The target was bacterial adenylate kinase: MNIVFLGPPGAGKGTYADILSNMLNLPVIATGDLFRAEIERGTELGKKVEHYVKTGELVPDDIVIKLIENIIDSEEAKGGVIFDGFPRTVAQAKKLDELLAQRGKGIDIVIELSVPDDVIVRRLSSRRICPKCGRIYNLISNPPKDDEKCDFDGEKLIQRDDDKPETIRKRLKVYYERSAPLVSYYKSGKASKYLIIDTSRSVEDGYKNMIAALKGLGFELRTR

The starting nanobody, numbered sequentially along its chain, was: DVQLVESGGGLVQAGGSLRLSCAASGFNVRVNDMYWGRQAPGKGREWVSGISRIGGVTYYADSVKGRFTISRDNAKNTLYLQMNNLKPEDTALYYCARGSLGPDSPIYWGQGTQVTVSS

Computed backbone of the complex, before any changes:
Amino acid sequence: MNIVFLGPPGAGKGTYADILSNMLNLPVIATGDLFRAEIERGTELGKKVEHYVKTGELVPDDIVIKLIENIIDSEEAKGGVIFDGFPRTVAQAKKLDELLAQRGKGIDIVIELSVPDDVIVRRLSSRRICPKCGRIYNLISNPPKDDEKCDFDGEKLIQRDDDKPETIRKRLKVYYERSAPLVSYYKSGKASKYLIIDTSRSVEDGYKNMIAALKGLGFELRTR
Amino acid sequence: DVQLVESGGGLVQAGGSLRLSCAASGFNVRVNDMYWGRQAPGKGREWVSGISRIGGVTYYADSVKGRFTISRDNAKNTLYLQMNNLKPEDTALYYCARGSLGPDSPIYWGQGTQVTVSS
């Protein structure tokens, strides 16, 4: 079963992809995380993409597509994958469909997470990150014990430069402008099923909404 | 619901070996990036080793390369760290961790198991 997650930053894609990954025993493919790991390991791929990742530029499609091809051929991906942050363009989506079709497969479900902009701004602007261990805090919902410090290593917490409210609103505008053709592509029947899931409330509510929608499409899920 | 329970720590003489285990529940080790970290007395936490969710690719901090081996048993949902040729500077509380899937997914940590290496 192959799944594509769509949604703006702050919609909770990581949370719901994690839930579904463990329920279905399917790996989540987040290409940004995979490239960062390659850079950290000093691989040839990491060296090739380091410039793009560090400057925030998009990695060329031929590099991304080759990574995806290797992943879908891996043992861990035999039952399928959950795509997060890929595809990001119609060209990438068409190439993904081609790679899967060559293997007698396709995208089974596209899941779009829906959250009002002001909820996203509130979520992301309150986020803080330990640059050493990667622990995530939220000044409203999950604050650190000590002001401005990681609970585990004492490192000073940072706010990402792009988590400021005015920058978040720019990120949302860019996301919606870029995602419109991709949403249209998948809704035109290239994917088997298209779901829109409200994730603006609690994680529990979003989980219930997601499970109900999947069952309504006739997918069997291991529920907990 | 995510739990990580480390075991296998203890007191060992320099040059000795230990095998740490991390029993996971509430998620599948097979489809997650998994890590070992450690924290020495009076110091911050540092990453020791990791194993990727795709291809099982391993990495190690320079200080432990050639001495430590990370592995996983997907059927038992367990992560391991084999530690050989232990040195006094390896003395620390060792933590198992499940990596983040993105900016909205936290890193999950275990409680840790103490490793003490005497000279």

All structures and changes in binding were computed by a prediction model, and none was measured experimentally.

## Round 1: I54N/D104E

I54N/D104E, in CDR2 and CDR3, scored far below the starting design, which remained the template for further swaps. Binder I54 had rested against target P27, I29 and I71, while D104 hydrogen-bonded to target G12 and T15. The variant could not be placed reliably. Losing a hydrophobic contact or lengthening the acid could each have been responsible.

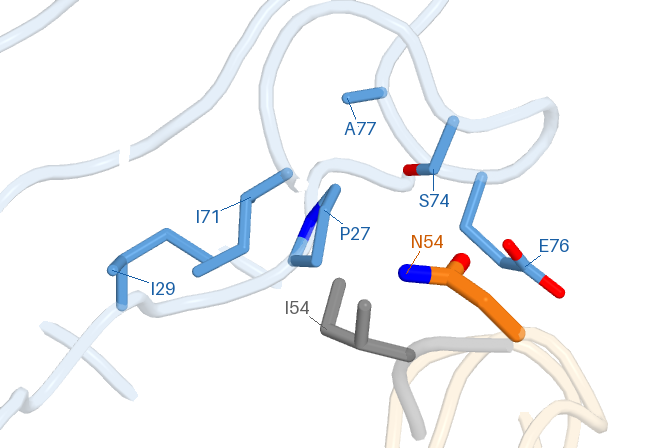
I54N overlaid on the earlier pose near target P27, I29 and I71, with the old side chain gray, the new one orange and target residues blue. Each close-up shows one of several predicted models, with close polar atoms joined by dashes; a bond that most other predictions lack is treated as absent in the text.

## Round 2: F27S/S105Y

F27S/S105Y, in CDR1 and CDR3, came out far behind in the prediction. Binder F27 had only grazed target N22, and S105 target G14 and I136. These faint contacts explained little, and no dependable pose emerged. Removing the phenylalanine may have unsettled CDR1 itself.

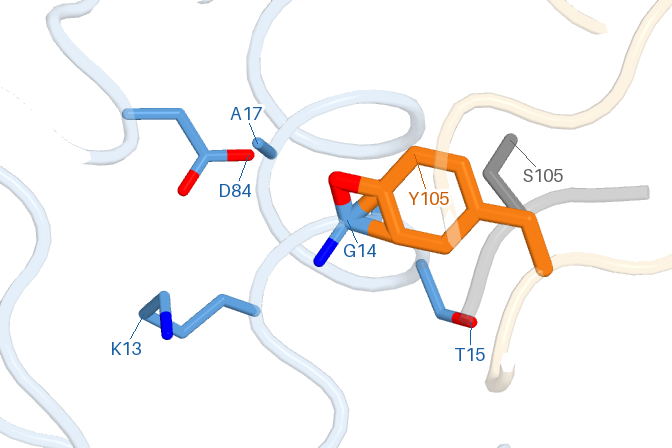
S105Y near target K13, G14 and T15.

## Round 3: G26N/G99I/I107V

G26N/G99I/I107V was predicted to strengthen binding and became the template. In CDR3, V107 settled against target R135 and F152, and I99 brushed R135. CDR1 position 26 still had no lasting contact. The pose shifted, giving binder R53 a salt bridge to target D33 while binder R72 lost its bridge to target E76. No single swap could be credited.

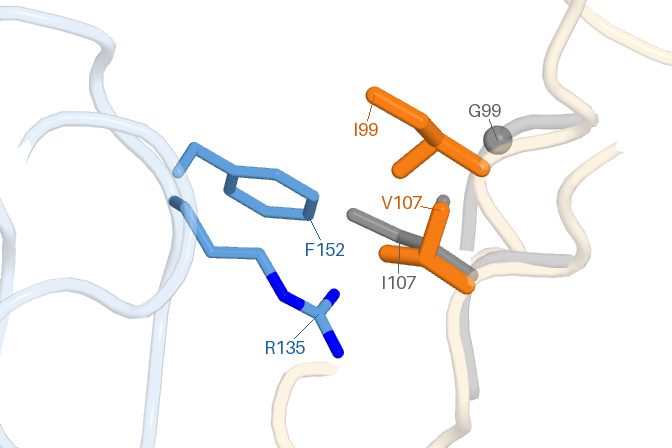
I107V and G99I beside target R135 and F152, with the old binder overlaid on the new pose.

## Round 4: Y59F

Y59F, in CDR2, scored level with the template and was not kept. Neither ring made a persistent contact with the target, so the hydroxyl apparently contributed little at this stage.

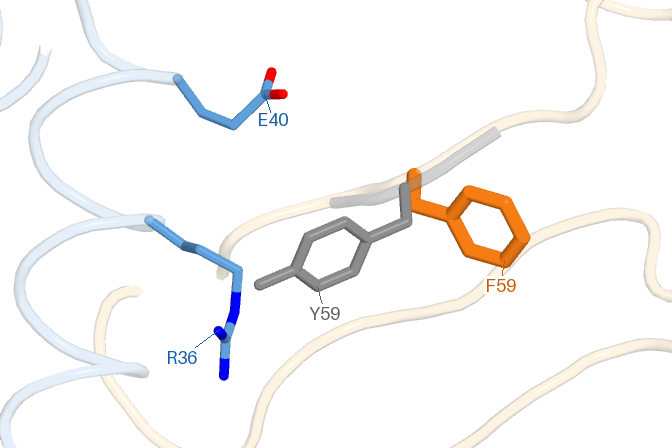
Y59F near target R36 and E40.

## Round 5: V107E

V107E made the nanobody less likely to bind, by the model. Valine had lain against target R135 and F152, whereas glutamate held neither. An acid near an arginine does not guarantee a salt bridge, and this CDR3 site seemed to prefer nonpolar packing.

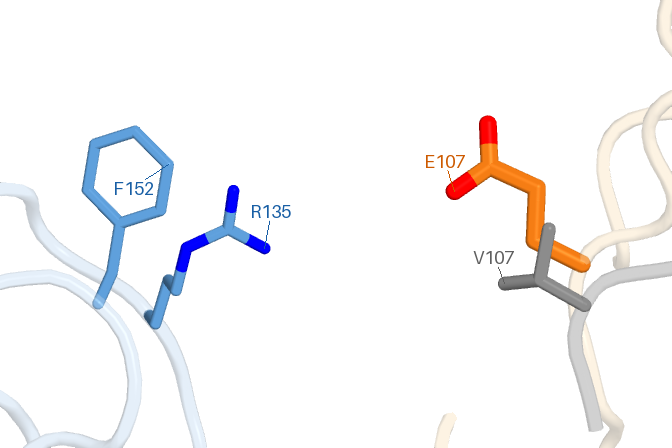
V107E beside target R135 and F152.

## Round 6: G55Y

G55Y, in CDR2, came out ahead in the prediction and was carried forward. Glycine had offered only a backbone hydrogen bond to target R41. Tyrosine packed against target R41, I71 and S74 and hydrogen-bonded to the I71 backbone. Filling this space probably outweighed losses elsewhere, including the contact between binder I54 and target I29.

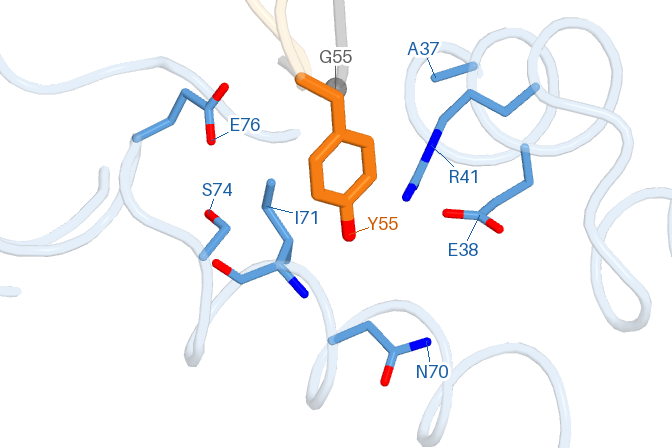
G55Y among target R41, I71 and S74.

## Round 7: S100P/V107I

The CDR3 pair S100P/V107I scored above the template and replaced it. Serine had only skimmed target D18, while proline's backbone hydrogen-bonded to target R135. The restored I107 leaned more fully on that arginine than valine had, and binder I99 joined it. Proline may also have stiffened the loop, though the two swaps' effects were not separated.

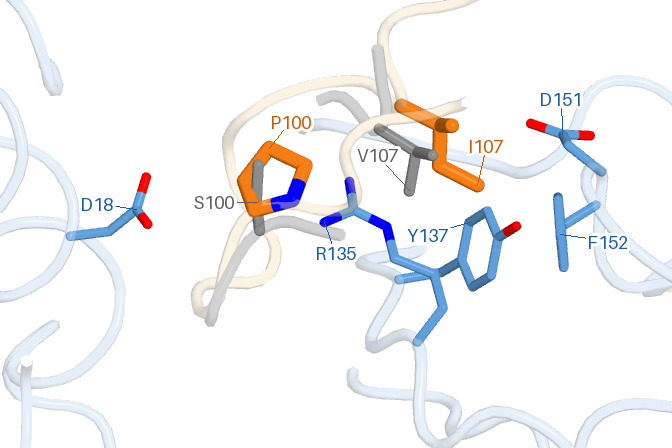
V107I and S100P near target D18, R135 and F152.

## Round 8: N28T/Y35F/S105D

N28T/Y35F/S105D was predicted to weaken binding sharply. In CDR1, N28 had hydrogen-bonded to target N25, and Y35 had touched target F152. In CDR3, the S105 backbone had bonded to target R135 and N142. With no trustworthy pose for the variant, the loss could not be traced to one swap.

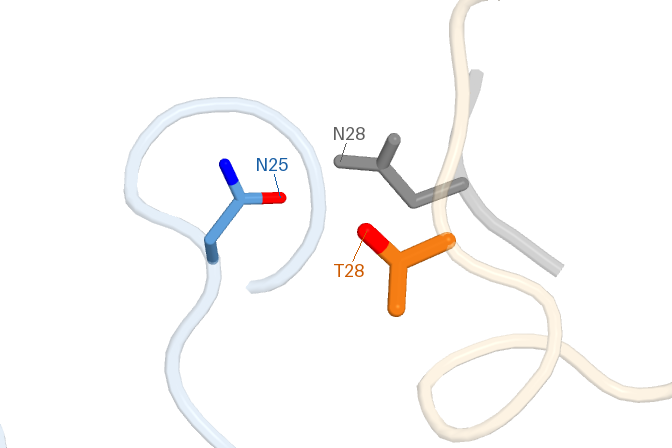
N28T beside target N25.

## Round 9: G102Y

G102Y, in CDR3, fell behind in the prediction. Tyrosine reached target G14 and hydrogen-bonded to target D84, but glycine's backbone bond to target R135 disappeared, as did that from binder S105 to target N142. The new side-chain contacts apparently could not replace those backbone anchors.

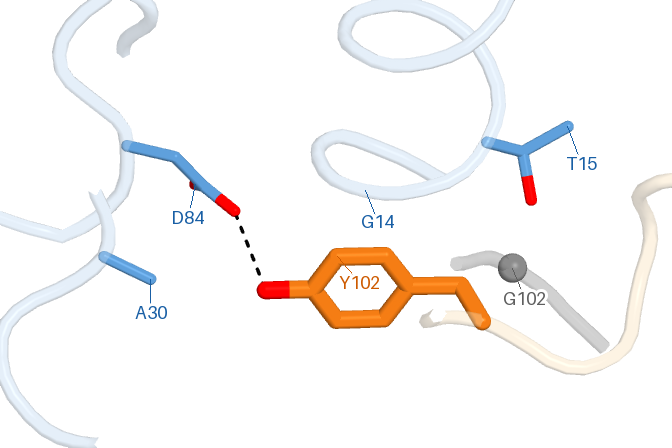
G102Y near target G14 and D84.

## Round 10: R53M/Y55T

R53M/Y55T, both in CDR2, scored below the template. Methionine lay against target P27 and V28 but gave up arginine's salt bridge to target D33 and hydrogen bond to the V28 backbone. Threonine met target A37 and R41, losing tyrosine's reach to I71 and S74. Either loss could have mattered.

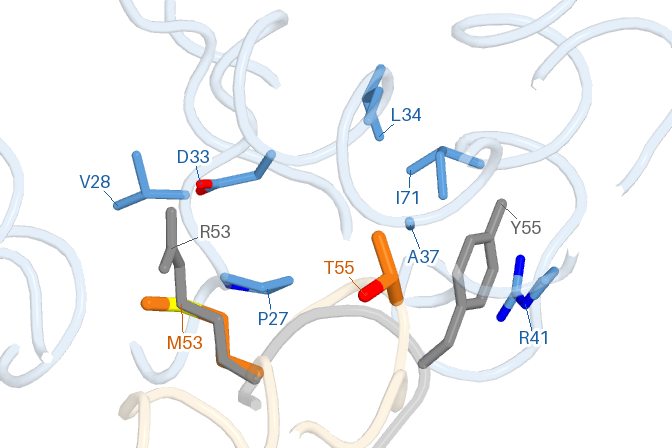
Y55T and R53M among target V28, D33, R41 and I71.

## Round 11: R30L/P100D

With R30L/P100D, binding was much less likely, by the model. In CDR1, leucine merely touched target E76, where arginine had hydrogen-bonded to target N25 and E76. In CDR3, aspartate lost proline's backbone bond to target R135 and sat near target D18, suggesting repulsion between the acids.

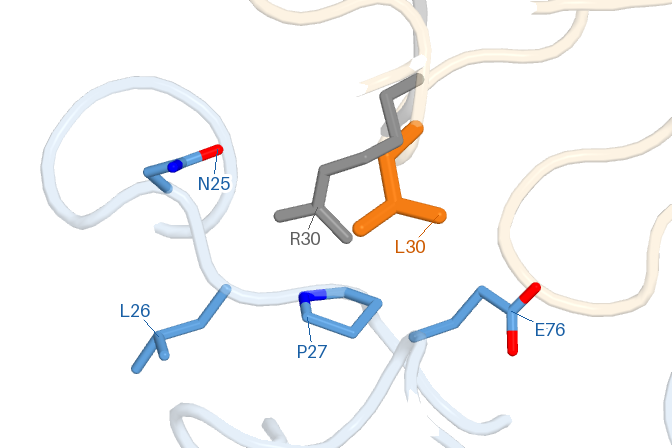
R30L near target N25 and E76.

## Round 12: V31I/Y55F/S105Y

V31I/Y55F/S105Y, one swap in each CDR, left predicted binding about unchanged and was not adopted. Binder I31 still covered target N25, L26 and P27. F55 kept the ring packing without tyrosine's hydrogen bonds. Y105 gained contacts with target T15, I19 and V203 but lost the bond to target N142. Gains and losses may have cancelled.

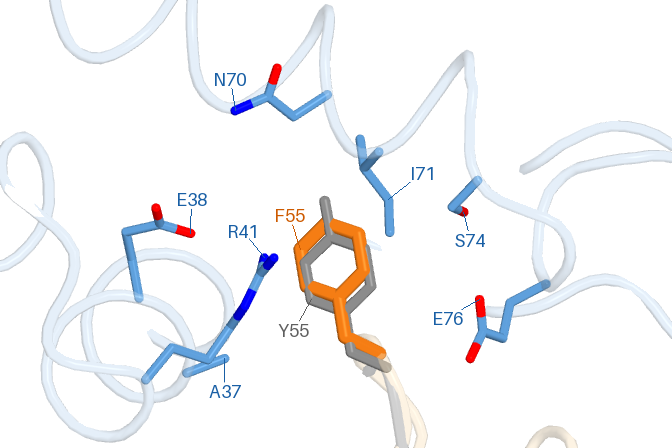
Y55F among target R41, N70, I71 and S74.

## Round 13: V31Q/L101H

V31Q/L101H, in CDR1 and CDR3, scored far below the template. Both residues kept most of their packing and added hydrogen bonds, glutamine to target N25 and histidine to target D18 and D84. However, binder R30 lost its bonds to target N25 and E76. Burying polar groups at two formerly hydrophobic positions may have cost more than the new bonds repaid.

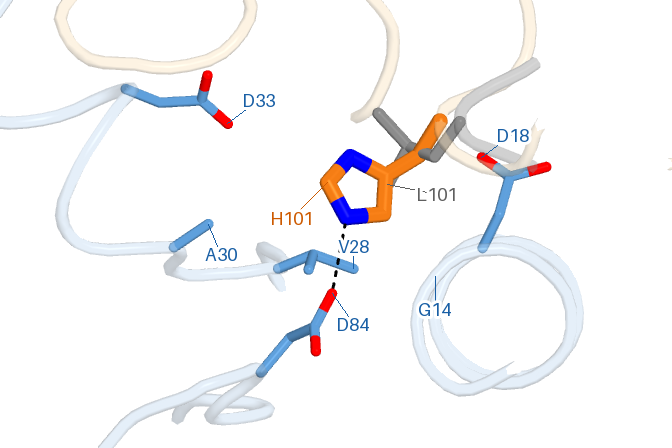
L101H among target G14, D18, V28 and D84.

## Round 14: G102Q

G102Q was predicted to weaken binding. Glutamine touched target G14 but lost the backbone bond to target R135. Binder P103, D104 and S105 also lost bonds to target S141 or N142, suggesting that a side chain here displaced the adjoining loop.

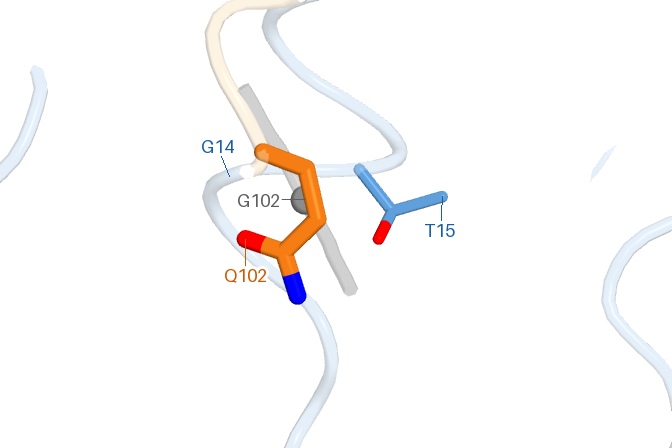
G102Q beside target G14 and T15.

## Round 15: P103L

In the prediction, the CDR3 swap P103L came out behind. Proline had nestled against target I136 and Y137, its backbone bonded to target N142. Leucine kept only I136, so proline's constrained shape probably mattered more than hydrophobic bulk.

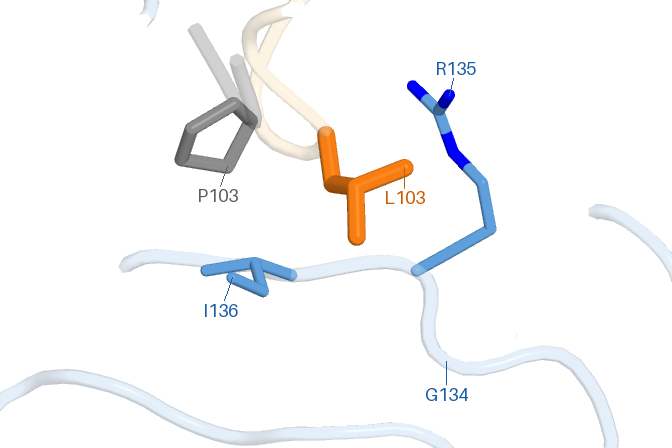
P103L near target R135 and I136, with the old binder overlaid on the new pose.

## Round 16: R30L

R30L alone scored on a par with the template, which was retained. Hydrogen bonds to target N25 and E76 gave way to packing against E76, and binder R72 formed a possibly compensating salt bridge to that glutamate. This pointed to P100D, alone or in combination, as the cause of the drop in round 11.

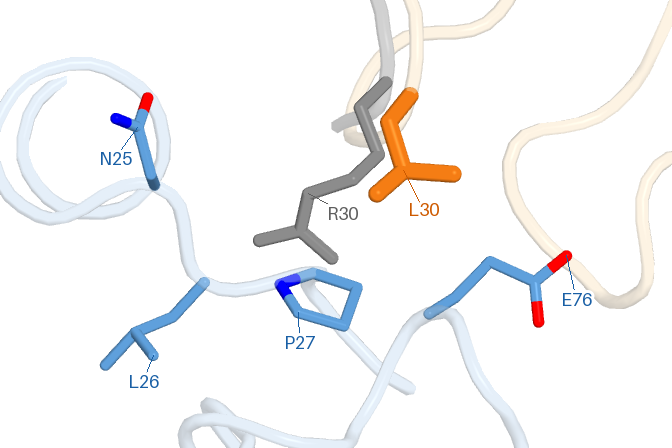
R30L beside target N25, P27 and E76.

## Round 17: G102E

By the model, G102E left the nanobody less likely to bind. Glutamate lay against target G14 and T15, but the backbone bond to target R135 vanished, along with binder I99's packing there. Aromatic, neutral polar and acidic replacements had all lost this bond, suggesting a need for glycine's small size or flexibility.

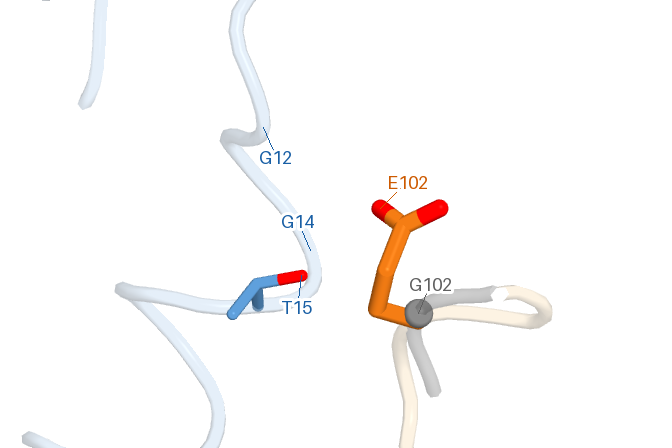
G102E near target G12, G14 and T15.

## What the predictions favored

The best design came from round 7 and scored far above the start. It carried G26N/G55Y/G99I/S100P, with position 107 back at isoleucine.

Its sequence was: DVQLVESGGGLVQAGGSLRLSCAASNFNVRVNDMYWGRQAPGKGREWVSGISRIYGVTYYADSVKGRFTISRDNAKNTLYLQMNNLKPEDTALYYCARIPLGPDSPIYWGQGTQVTVSS

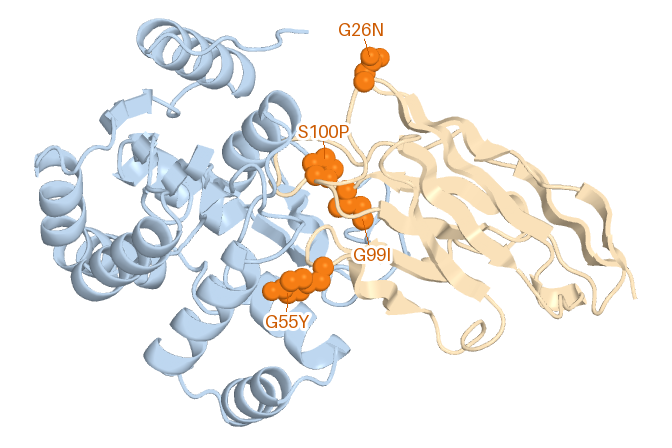
The final complex, with the target pale blue, the binder pale orange and side chains that differ from the start as orange spheres.

The predictions favored a CDR3 fitted around target R135, with hydrophobic side chains at binder 99 and 107 and backbone hydrogen bonds from P100, G102 and S105. Binder P103 held the adjoining stretch of target, L101 lay against target G14, D18 and V28, and R98 paired with that D18. Target F152 was surrounded by binder Y35, W47, Y95 and W109.

In CDR2, the favored arrangement had an aromatic ring at 55 against target R41, I71 and S74, and arginine at 53 facing target D33. In CDR1, a hydrophobic residue at 31 covered target N25 to P27, while position 30 tolerated leucine.

The predictions argued against replacing binder G102, putting leucine at 103, or placing an acid at 107 or, probably, 100. Polar replacements at 31, 54 and 101 also looked risky, though they were tried only alongside other swaps. Added contacts tended not to help when they displaced the backbone bonds of CDR3.